Researcher: The target is a peroxiredoxin from a candidate-phylum bacterium.
Target sequence: MSGGAGVSGEAGSVPDTAPVVVLISADPRRSHRANEAMRIGLGVVAGENDVTFVLTGPGVHLLDADTDELVDGDDIARFRANLRALGIPFHVEADAIPSDADWNADRHEVVPITRERIAELVRQGRRFLAF
Starting nanobody, numbered straight along the chain: QVQLQESGGGLVQAGGSLRLSCAASGSTDDISSMGWYRQAPGKQRELVAAISTIGSIEYANSVKGRFTISRDNAANTVYLQMNSLKPEDTAVYYCNVRQYPSGSKKYDYWGQGTQVTVSS

A model of the two together, with the target as the first chain:
């Protein structure tokens, strides 16, 4: 009697306060869209909504230690620091996590997530902002 | 909900070794870390060691070099190898699992505790 299906009828609906999913698949090494996603996601938090940041595919490079290699890297570094201070983790596609020792060397909180779990969030009717 | 099954405690002489294990079951999606805390009589519960799902490790200063934490992600099981045990390590050891099932809300689950007693 929990999760998406556990509270039936009125319980099958997603509450208005359910976290907004900010899905980031664009490669921050080549695109400004990851920075745009971070700015918008922090705006969601400022609007008193909770957020789930999900990094998939090349979006996982948002957590590269060397932000000088990222488009708008200074902004990304600042946004990551803000999320850490707020205790907000990144949900990261398990199969996309790089083997590089430098990936996530700054030790941001990471929650591994599968494509199946991401699909479950979609089926639950979460509000998604895709980048 | 996450259920935790701990094992491996007991009585050991100073200088000896013990290995604790903790298996998580139930709704185990979205676990970010697993670890061990301990509480000696009259003291606050304190971190001993934690390991993130991606392998990052933290140890209390008092156990560095003597204790080793490891994790079997497929089995959602965490292990604590405790070597060179001292009487000061005597405590109830609690398994902890941290989960973020949705959003930024953190959930901590605790095991029932297992007694470790180190005699001199």
């Amino acid at each position: 009697m929990s999760g998406g299906a556990g509270v039936s009828g009125e319980a099958g609906s997603v509450p208005d306060t359910a976290p907004v999913v900010v899905l980031i698949s664009a490669d921050p090494r080549r695109s400004h869209r990851a920075n745009e996603a971070m700015r918008i996601g922090l705006g969601v938090v400022a609007g008193e909504n909770d957020v789930t940041f999900v990094l998939t595919g090349p979006g996982v490079h948002l957590l590269d230690a060397d932000t000088d290699e990222l488009v708008d890297g200074d902004d990304i570094a600042r946004f990551r620091a803000n999320l850490r201070a707020l205790g907000i983790p990144f949900h990261v596609e398990a199969d996309a996590i790089p083997s590089d020792a430098d990936w996530n060397a700054d030790r941001h909180e990471v929650v591994p997530i599968t494509r199946e779990r991401i699909a479950e969030l979609v089926r639950q009717g979460r509000r998604f902002l895709a980048f | 909900q996450v259920q935790l099954q701990e094992s491996g405690g007991g009585l050991v002489q100073a200088g000896g070794s013990l290995r604790l294990s903790c298996a998580a079951s139930g709704s185990t999606d979205d676990i970010s870390s697993m670890g061990w805390y301990r509480q000696a009589p009259g003291k606050q519960r304190e971190l001993v060691a934690a390991i993130s799902t991606i392998g990052s490790i933290e140890y209390a200063n008092s156990v560095k070099g003597r204790f080793t934490i490891s994790r079997d992600n497929a089995a959602n099981t965490v292990y604590l190898q405790m070597n060179s045990l001292k009487p000061e390590d005597t405590a109830v050891y609690y398994c902890n699992v941290r989960q973020y099932p949705s959003g930024s809300k953190k959930y901590d689950y605790w095991g029932q505790g297992t007694q470790v007693t180190v005699s001199s």
The structures we discuss are computed, and the binding changes come from how a structure prediction model rates each mutant's interface, so nothing here is measured.

Researcher: Please excuse the basic question, but what does S56->N in CDR2 do to predicted affinity for the target?

Modeller: It is predicted to raise it, so N56 is carried forward. In the starting design, S56 only grazes the target's R107. N56 rests against that arginine, and the neighbouring binder residue I54 now also touches the target's P112. A likely reason is size: asparagine is longer than serine and still polar, which suits a charged partner.

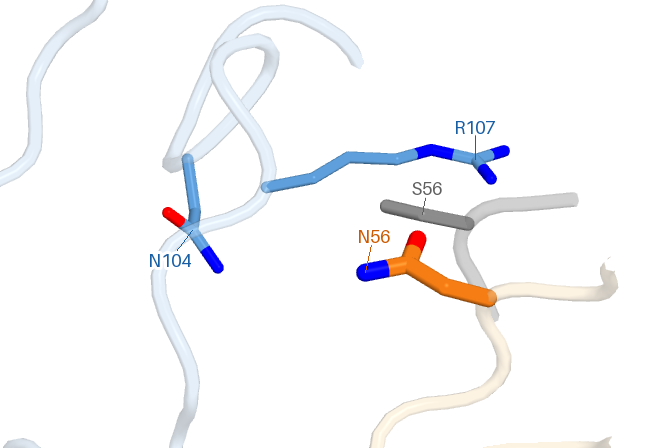
Close-up of S56->N beside target residues N104 and R107, with the old side chain in gray, the new one in orange and the target in blue. Only one of the repeated predictions is pictured each time, with dashes for its possible hydrogen bonds; only those that persist from model to model count as bonds in the text.

Researcher: Is it correct to say that the I57->T mutant, also in CDR2, outperforms the best design so far in predicted binding?

Modeller: Incorrect; it is predicted to underperform by a wide margin, and I57 stays. In the best design so far, the backbone of I57 hydrogen-bonds to the target's R107. With T57, the model no longer places the binder reliably, so there are no new contacts to read. The old contact doesn't explain the loss either, because threonine has the same backbone group to offer.

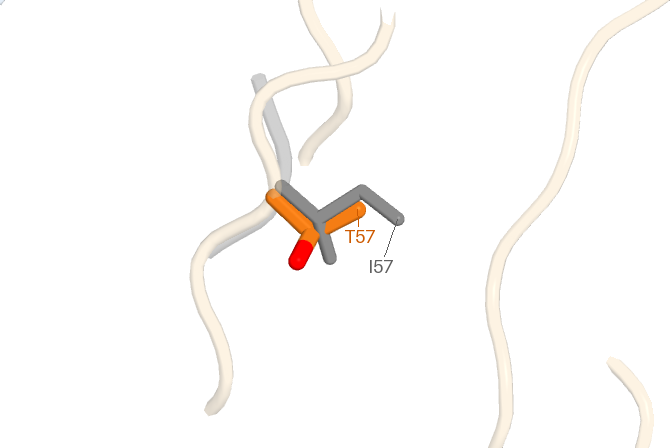
Close-up of I57->T, where no target residue is close enough to be drawn.

Researcher: I would be grateful to learn whether the S104->I mutant, in CDR3, is expected to keep, gain or lose binding.

Modeller: It is expected to lose binding, and heavily, so S104 stays. S104 bonds to the target's D50 through both its backbone and its side chain, and it also sits against the target's I88. I104 keeps the backbone bond and still touches both residues, but the side-chain bond is gone. So is a backbone bond from the binder's P101 to the target's R117. The probable problem is polarity: isoleucine has nothing to offer an acidic partner.

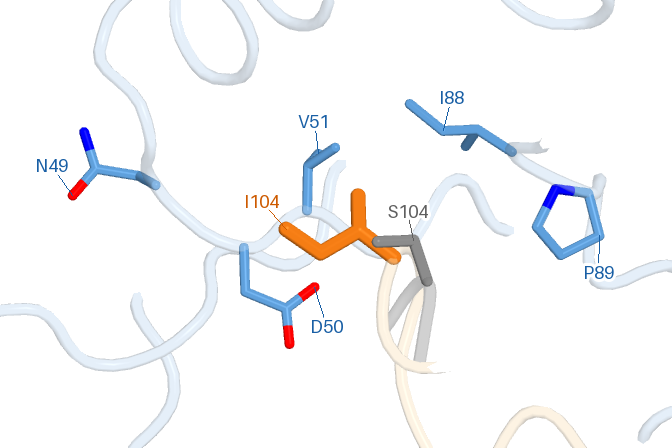
Close-up of S104->I with target residues N49, D50, V51, I88 and P89.

Researcher: Is predicted binding lower or higher after G103->N, next door in CDR3?

Modeller: Lower, by a large predicted margin; G103 is retained. The backbone of G103 hydrogen-bonds to the target's T52. N103 loses that bond and only brushes D50 and T52, while the whole binder shifts. The binder's I54 picks up the target's W103, and Y100 gains a hydrogen bond to E109, but S104 loses its contact with I88. The new side chain may simply be too large for this spot.

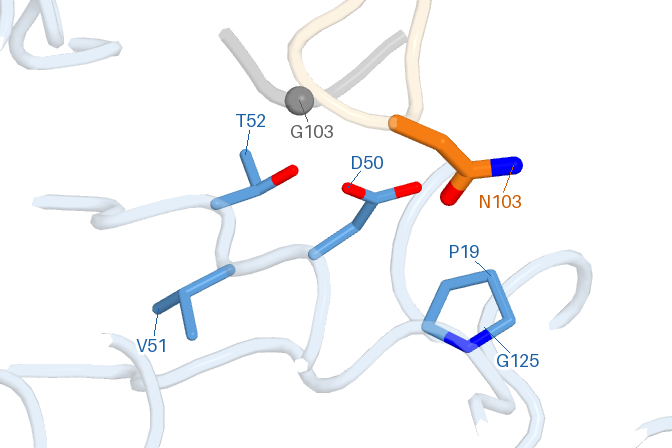
Close-up of G103->N with target residues P19, D50, V51, T52 and G125.

Researcher: Is it true, as my colleague thinks, that the G103->A mutant is predicted to bind more poorly than the best design so far?

Modeller: Yes, your colleague's view matches the prediction, though the drop is smaller than with N103. The best design so far is unchanged. A103 trades the backbone bond to T52 for backbone bonds to D50 and V51, and it touches V51 and I88. The binder shifts again: S102 gains a hydrogen bond to D50 and contact with P19, while S104 moves off I88 and onto D50. Counting contacts would not predict this result. Possibly even one added methyl group disturbs the better fit.

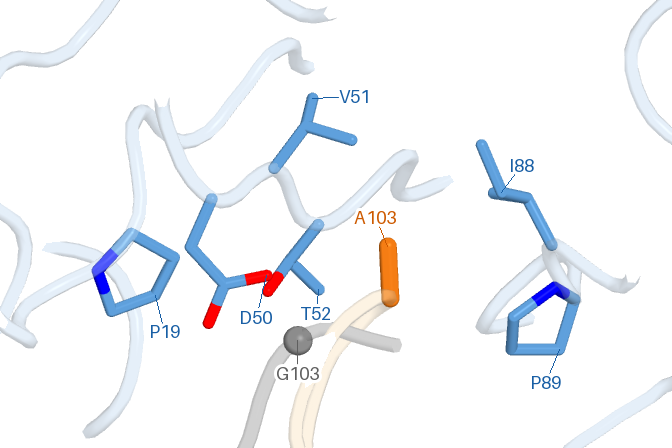
Close-up of G103->A with target residues P19, D50, V51, T52, I88 and P89.

Researcher: What does Y107->P, near the end of CDR3, do to predicted affinity?

Modeller: It is predicted to reduce it severely, so Y107 stays. Y107 lies against the target's V7, well away from the D50 region. With P107, the model finds no placement it trusts. Proline lacks the large aromatic ring that covers V7, which may contribute, but one lost contact seems a thin explanation for so large a fall.

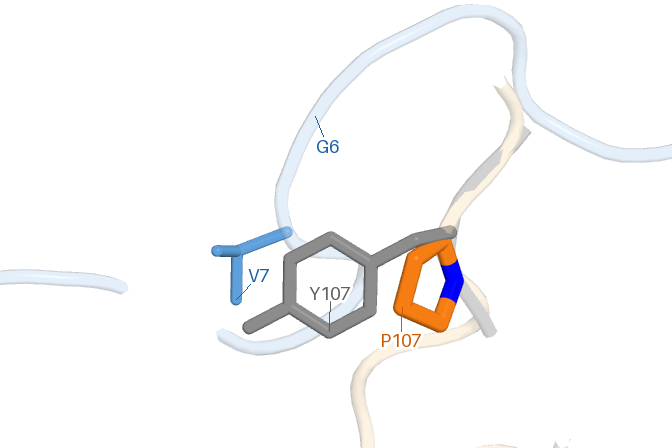
Close-up of Y107->P, laid onto the earlier design's pose, with target residues G6 and V7.

Researcher: Would it be right to say that S32->V, in CDR1, outperforms the best design so far in predicted binding?

Modeller: No; it is predicted to do far worse, and S32 is kept. S32 hydrogen-bonds to the target's E109. V32 leaves the model without a dependable placement. Valine is close to serine in size but is nonpolar, so it cannot make that bond, and the lost polarity is the likeliest reason.

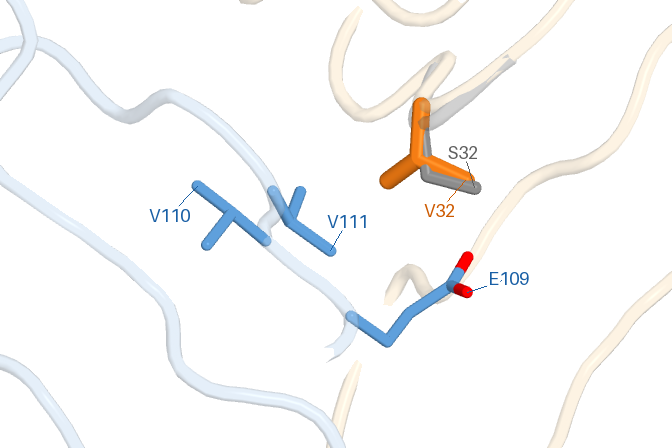
Close-up of S32->V, laid onto the earlier design's pose, with target residues E109, V110 and V111.

Researcher: Is the D29->Y mutant, in CDR1, expected to keep, gain or lose binding to the target?

Modeller: It is expected to gain binding, and Y29 joins N56 in the best design so far. D29 has no steady contact with the target there. Y29 lies against the target's R117, and the binder's S32 now also rests on E109. An aromatic ring is a good surface for an arginine side chain, which probably accounts for the benefit.

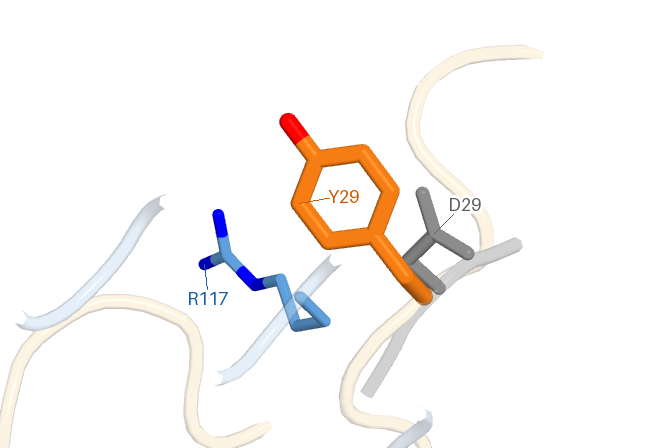
Close-up of D29->Y with target residue R117.

Researcher: Back at position 104, is predicted binding lower or higher after S104->E?

Modeller: Lower, and by a large predicted margin; S104 remains. The serine's two hydrogen bonds to D50 and its contact with I88 have no reliable replacement, since the model cannot settle on a placement for this mutant. Charge is the natural suspect: glutamate would bring a second negative group towards the acidic D50, and it is bulkier too.

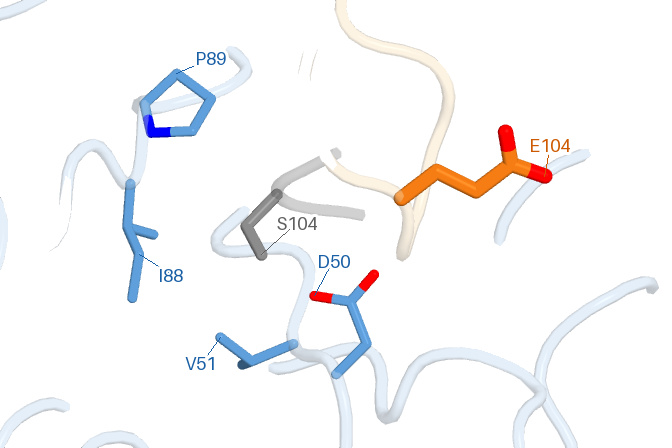
Close-up of S104->E, laid onto the earlier design's pose, with target residues D50, V51, I88 and P89.

Researcher: My colleague thinks the G103->V mutant is predicted to bind more poorly than the best design so far. Is that so?

Modeller: Yes, that is the prediction, and the drop is large. G103 stays. V103 swaps the backbone bond to T52 for ones to D50 and V51, and it touches V51, F53 and I88. The binder shifts, however. S32 loses its hydrogen bond and its contact with E109, and Y100 comes away from V111. New contacts from P101, S102 and Y107 don't make up for this in the prediction. Again, side-chain size at 103 is the plausible cause.

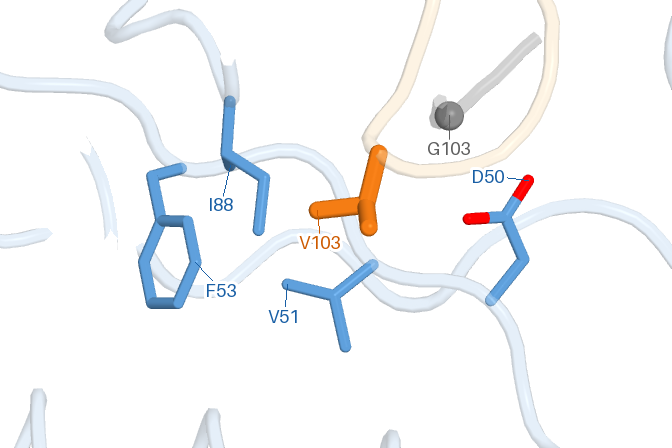
Close-up of G103->V, with the old binder laid onto the new pose, and target residues D50, V51, F53 and I88.

Researcher: What does D30->S, in CDR1, do to predicted affinity for the target?

Modeller: It is predicted to lower it plainly, so D30 stays. D30 forms a salt bridge with the target's R117 and rests against it. S30 merely skims V111. The binder shifts, and S32, I54 and Y100 lose contacts with E109, P112 and H91 in turn. Serine carries no charge, so it cannot replace the salt bridge, and that is the simplest explanation.

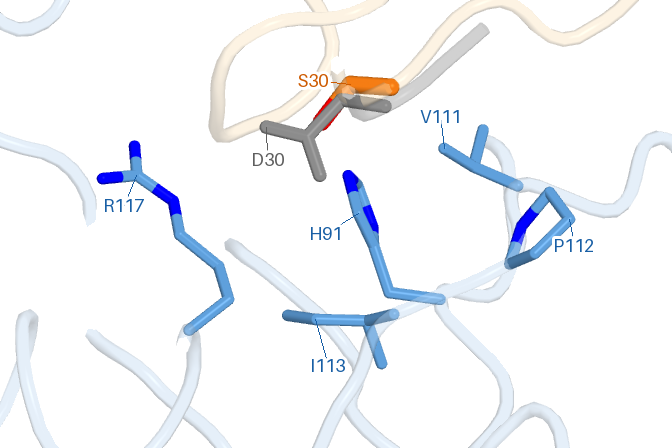
Close-up of D30->S with target residues H91, V111, P112, I113 and R117.

Researcher: Does the S102->G mutant, in CDR3, outperform the best design so far in predicted binding?

Modeller: Yes, it is predicted to outperform it, and G102 is carried forward with N56 and Y29. S102 has only fleeting contact with the target's P19 and D50. The backbone of G102 hydrogen-bonds to T52 and R126, although P101 gives up its backbone bond to R117. Removing a small side chain that does little may let the backbone come closer.

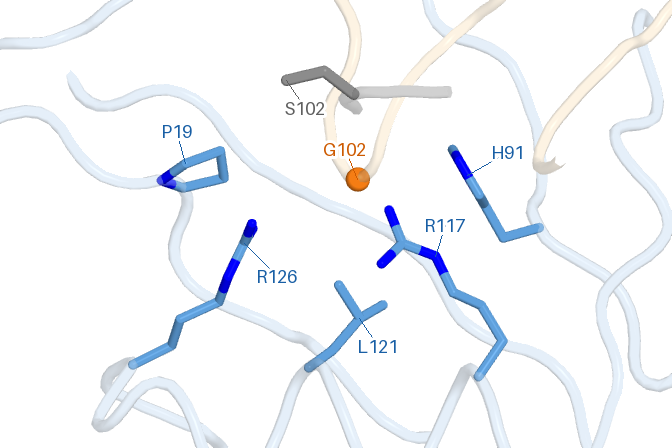
Close-up of S102->G with target residues P19, H91, R117, L121 and R126.

Researcher: Is I31->W, in CDR1, expected to keep, gain or lose binding?

Modeller: It is expected to lose binding heavily, and I31 stays. I31 lightly touches V111 and P112. W31 lies against R117 instead, but the binder shifts: Y29 leaves R117, D30 loses its salt bridge there, and S32 loses its hydrogen bond to E109. Tryptophan is probably too bulky to share R117 with its neighbours.

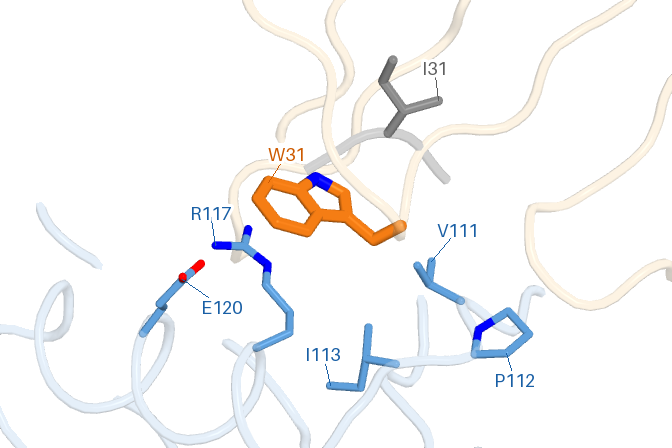
Close-up of I31->W, with the old binder laid onto the new pose, and target residues V111, P112, I113, R117 and E120.

Researcher: Is predicted binding lower or higher after E58->D, in CDR2?

Modeller: Neither; it is predicted to be essentially the same, so E58 stays. E58 has no steady contact with the target, whereas D58 forms a salt bridge with R107. The opposite charges match, yet the prediction shows no benefit, and the contacts don't say why.

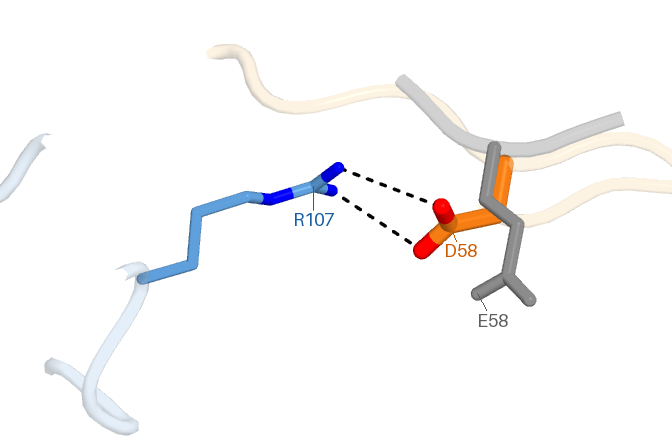
Close-up of E58->D with target residue R107.

Researcher: Is the T53->A mutant, also in CDR2, predicted to bind more poorly than the best design so far, as my colleague believes?

Modeller: No, predicted binding is comparable, and T53 is kept. Both T53 and A53 rest against the target's P112. That nonpolar contact seems not to need threonine's hydroxyl group.

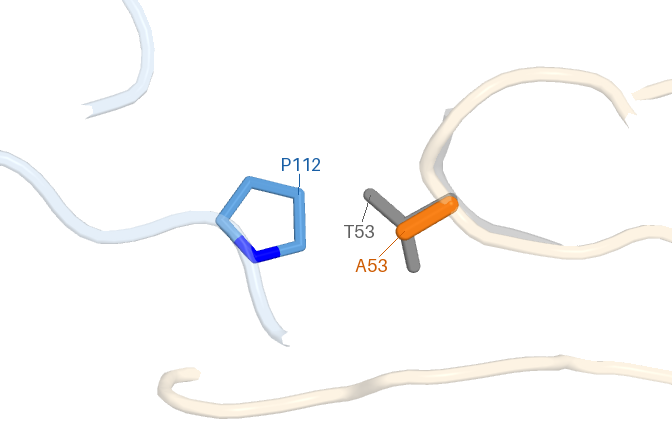
Close-up of T53->A with target residue P112.

Researcher: And what does I54->F, one position along, do to predicted affinity?

Modeller: It is predicted to reduce it plainly, so I54 stays. I54 sits against V110 and P112. F54 touches both, plus I97 and V111, so the contacts alone don't explain the loss. The larger ring may fit less comfortably, but that is only a guess.

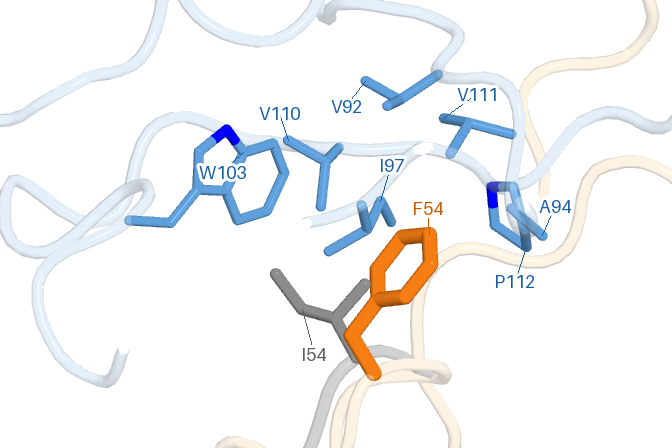
Close-up of I54->F with target residues V92, A94, I97, W103, V110, V111 and P112.

Researcher: Is it correct that S104->D outperforms the best design so far in predicted binding?

Modeller: Incorrect; it is predicted to underperform plainly, and S104 stays. S104 hydrogen-bonds to D50 through its side chain and touches I88. D104 still touches I88 and makes a backbone bond to D50, but its negative charge now sits near that of D50. G102 also loses its backbone bonds to T52 and R126, while P101 regains one to R117. Repulsion between like charges is the likely reason.

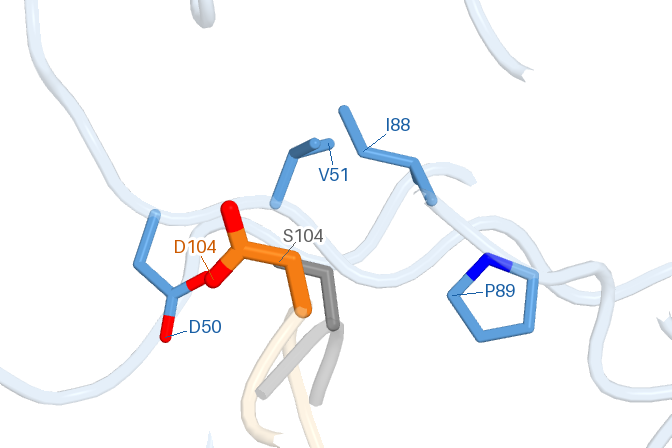
Close-up of S104->D with target residues D50, V51, I88 and P89.

Researcher: Which design is the overall best?

Modeller: The one combining N56, Y29 and G102, which is predicted to bind far better than the starting design.
Final design: QVQLQESGGGLVQAGGSLRLSCAASGSTYDISSMGWYRQAPGKQRELVAAISTIGNIEYANSVKGRFTISRDNAANTVYLQMNSLKPEDTAVYYCNVRQYPGGSKKYDYWGQGTQVTVSS

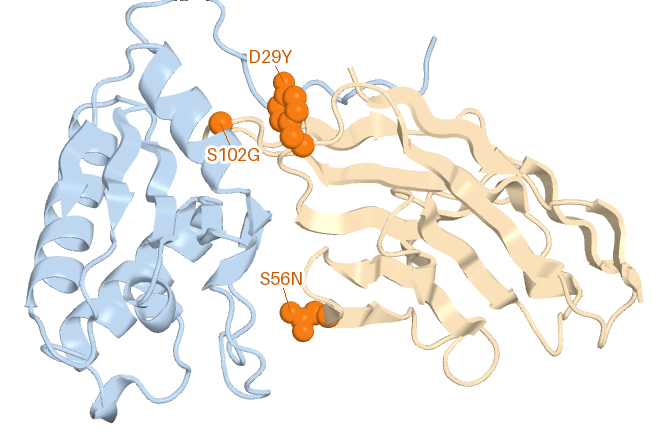
The whole final complex, with the target in pale blue, the binder in pale orange and the side chains that differ from the start as orange spheres.

Researcher: What, then, does this target want from a binder?

Modeller: The predictions favor matching each loop to its patch. In CDR1, they favor an aromatic residue at 29 and an acidic one at 30, both meeting the target's R117, and a small polar residue at 32 for E109. Tryptophan at 31 is best avoided, as it upsets all three.

In CDR2, a polar side chain long enough to reach R107 is favored at 56, and isoleucine at 54 for V110 and P112, rather than phenylalanine. Keep isoleucine at 57, though the reason is unclear. Positions 53 and 58 look tolerant of the one replacement tried at each.

In CDR3, Y100 spans P89, E109 and V111, and R98 pairs with E109, but neither is varied here, so their importance is untested. Glycine is favored at 102, where it replaces serine, and at 103, where alanine, valine and asparagine all lower predicted binding. Position 104 wants a small, uncharged polar residue beside D50: isoleucine loses the side-chain bond, and both acidic replacements fare worse. Tyrosine at 107 is favored over proline.

More contact is not always better, as A103 and F54 show. The safer guide is to match charge and polarity, and to add bulk only where the binder keeps its place.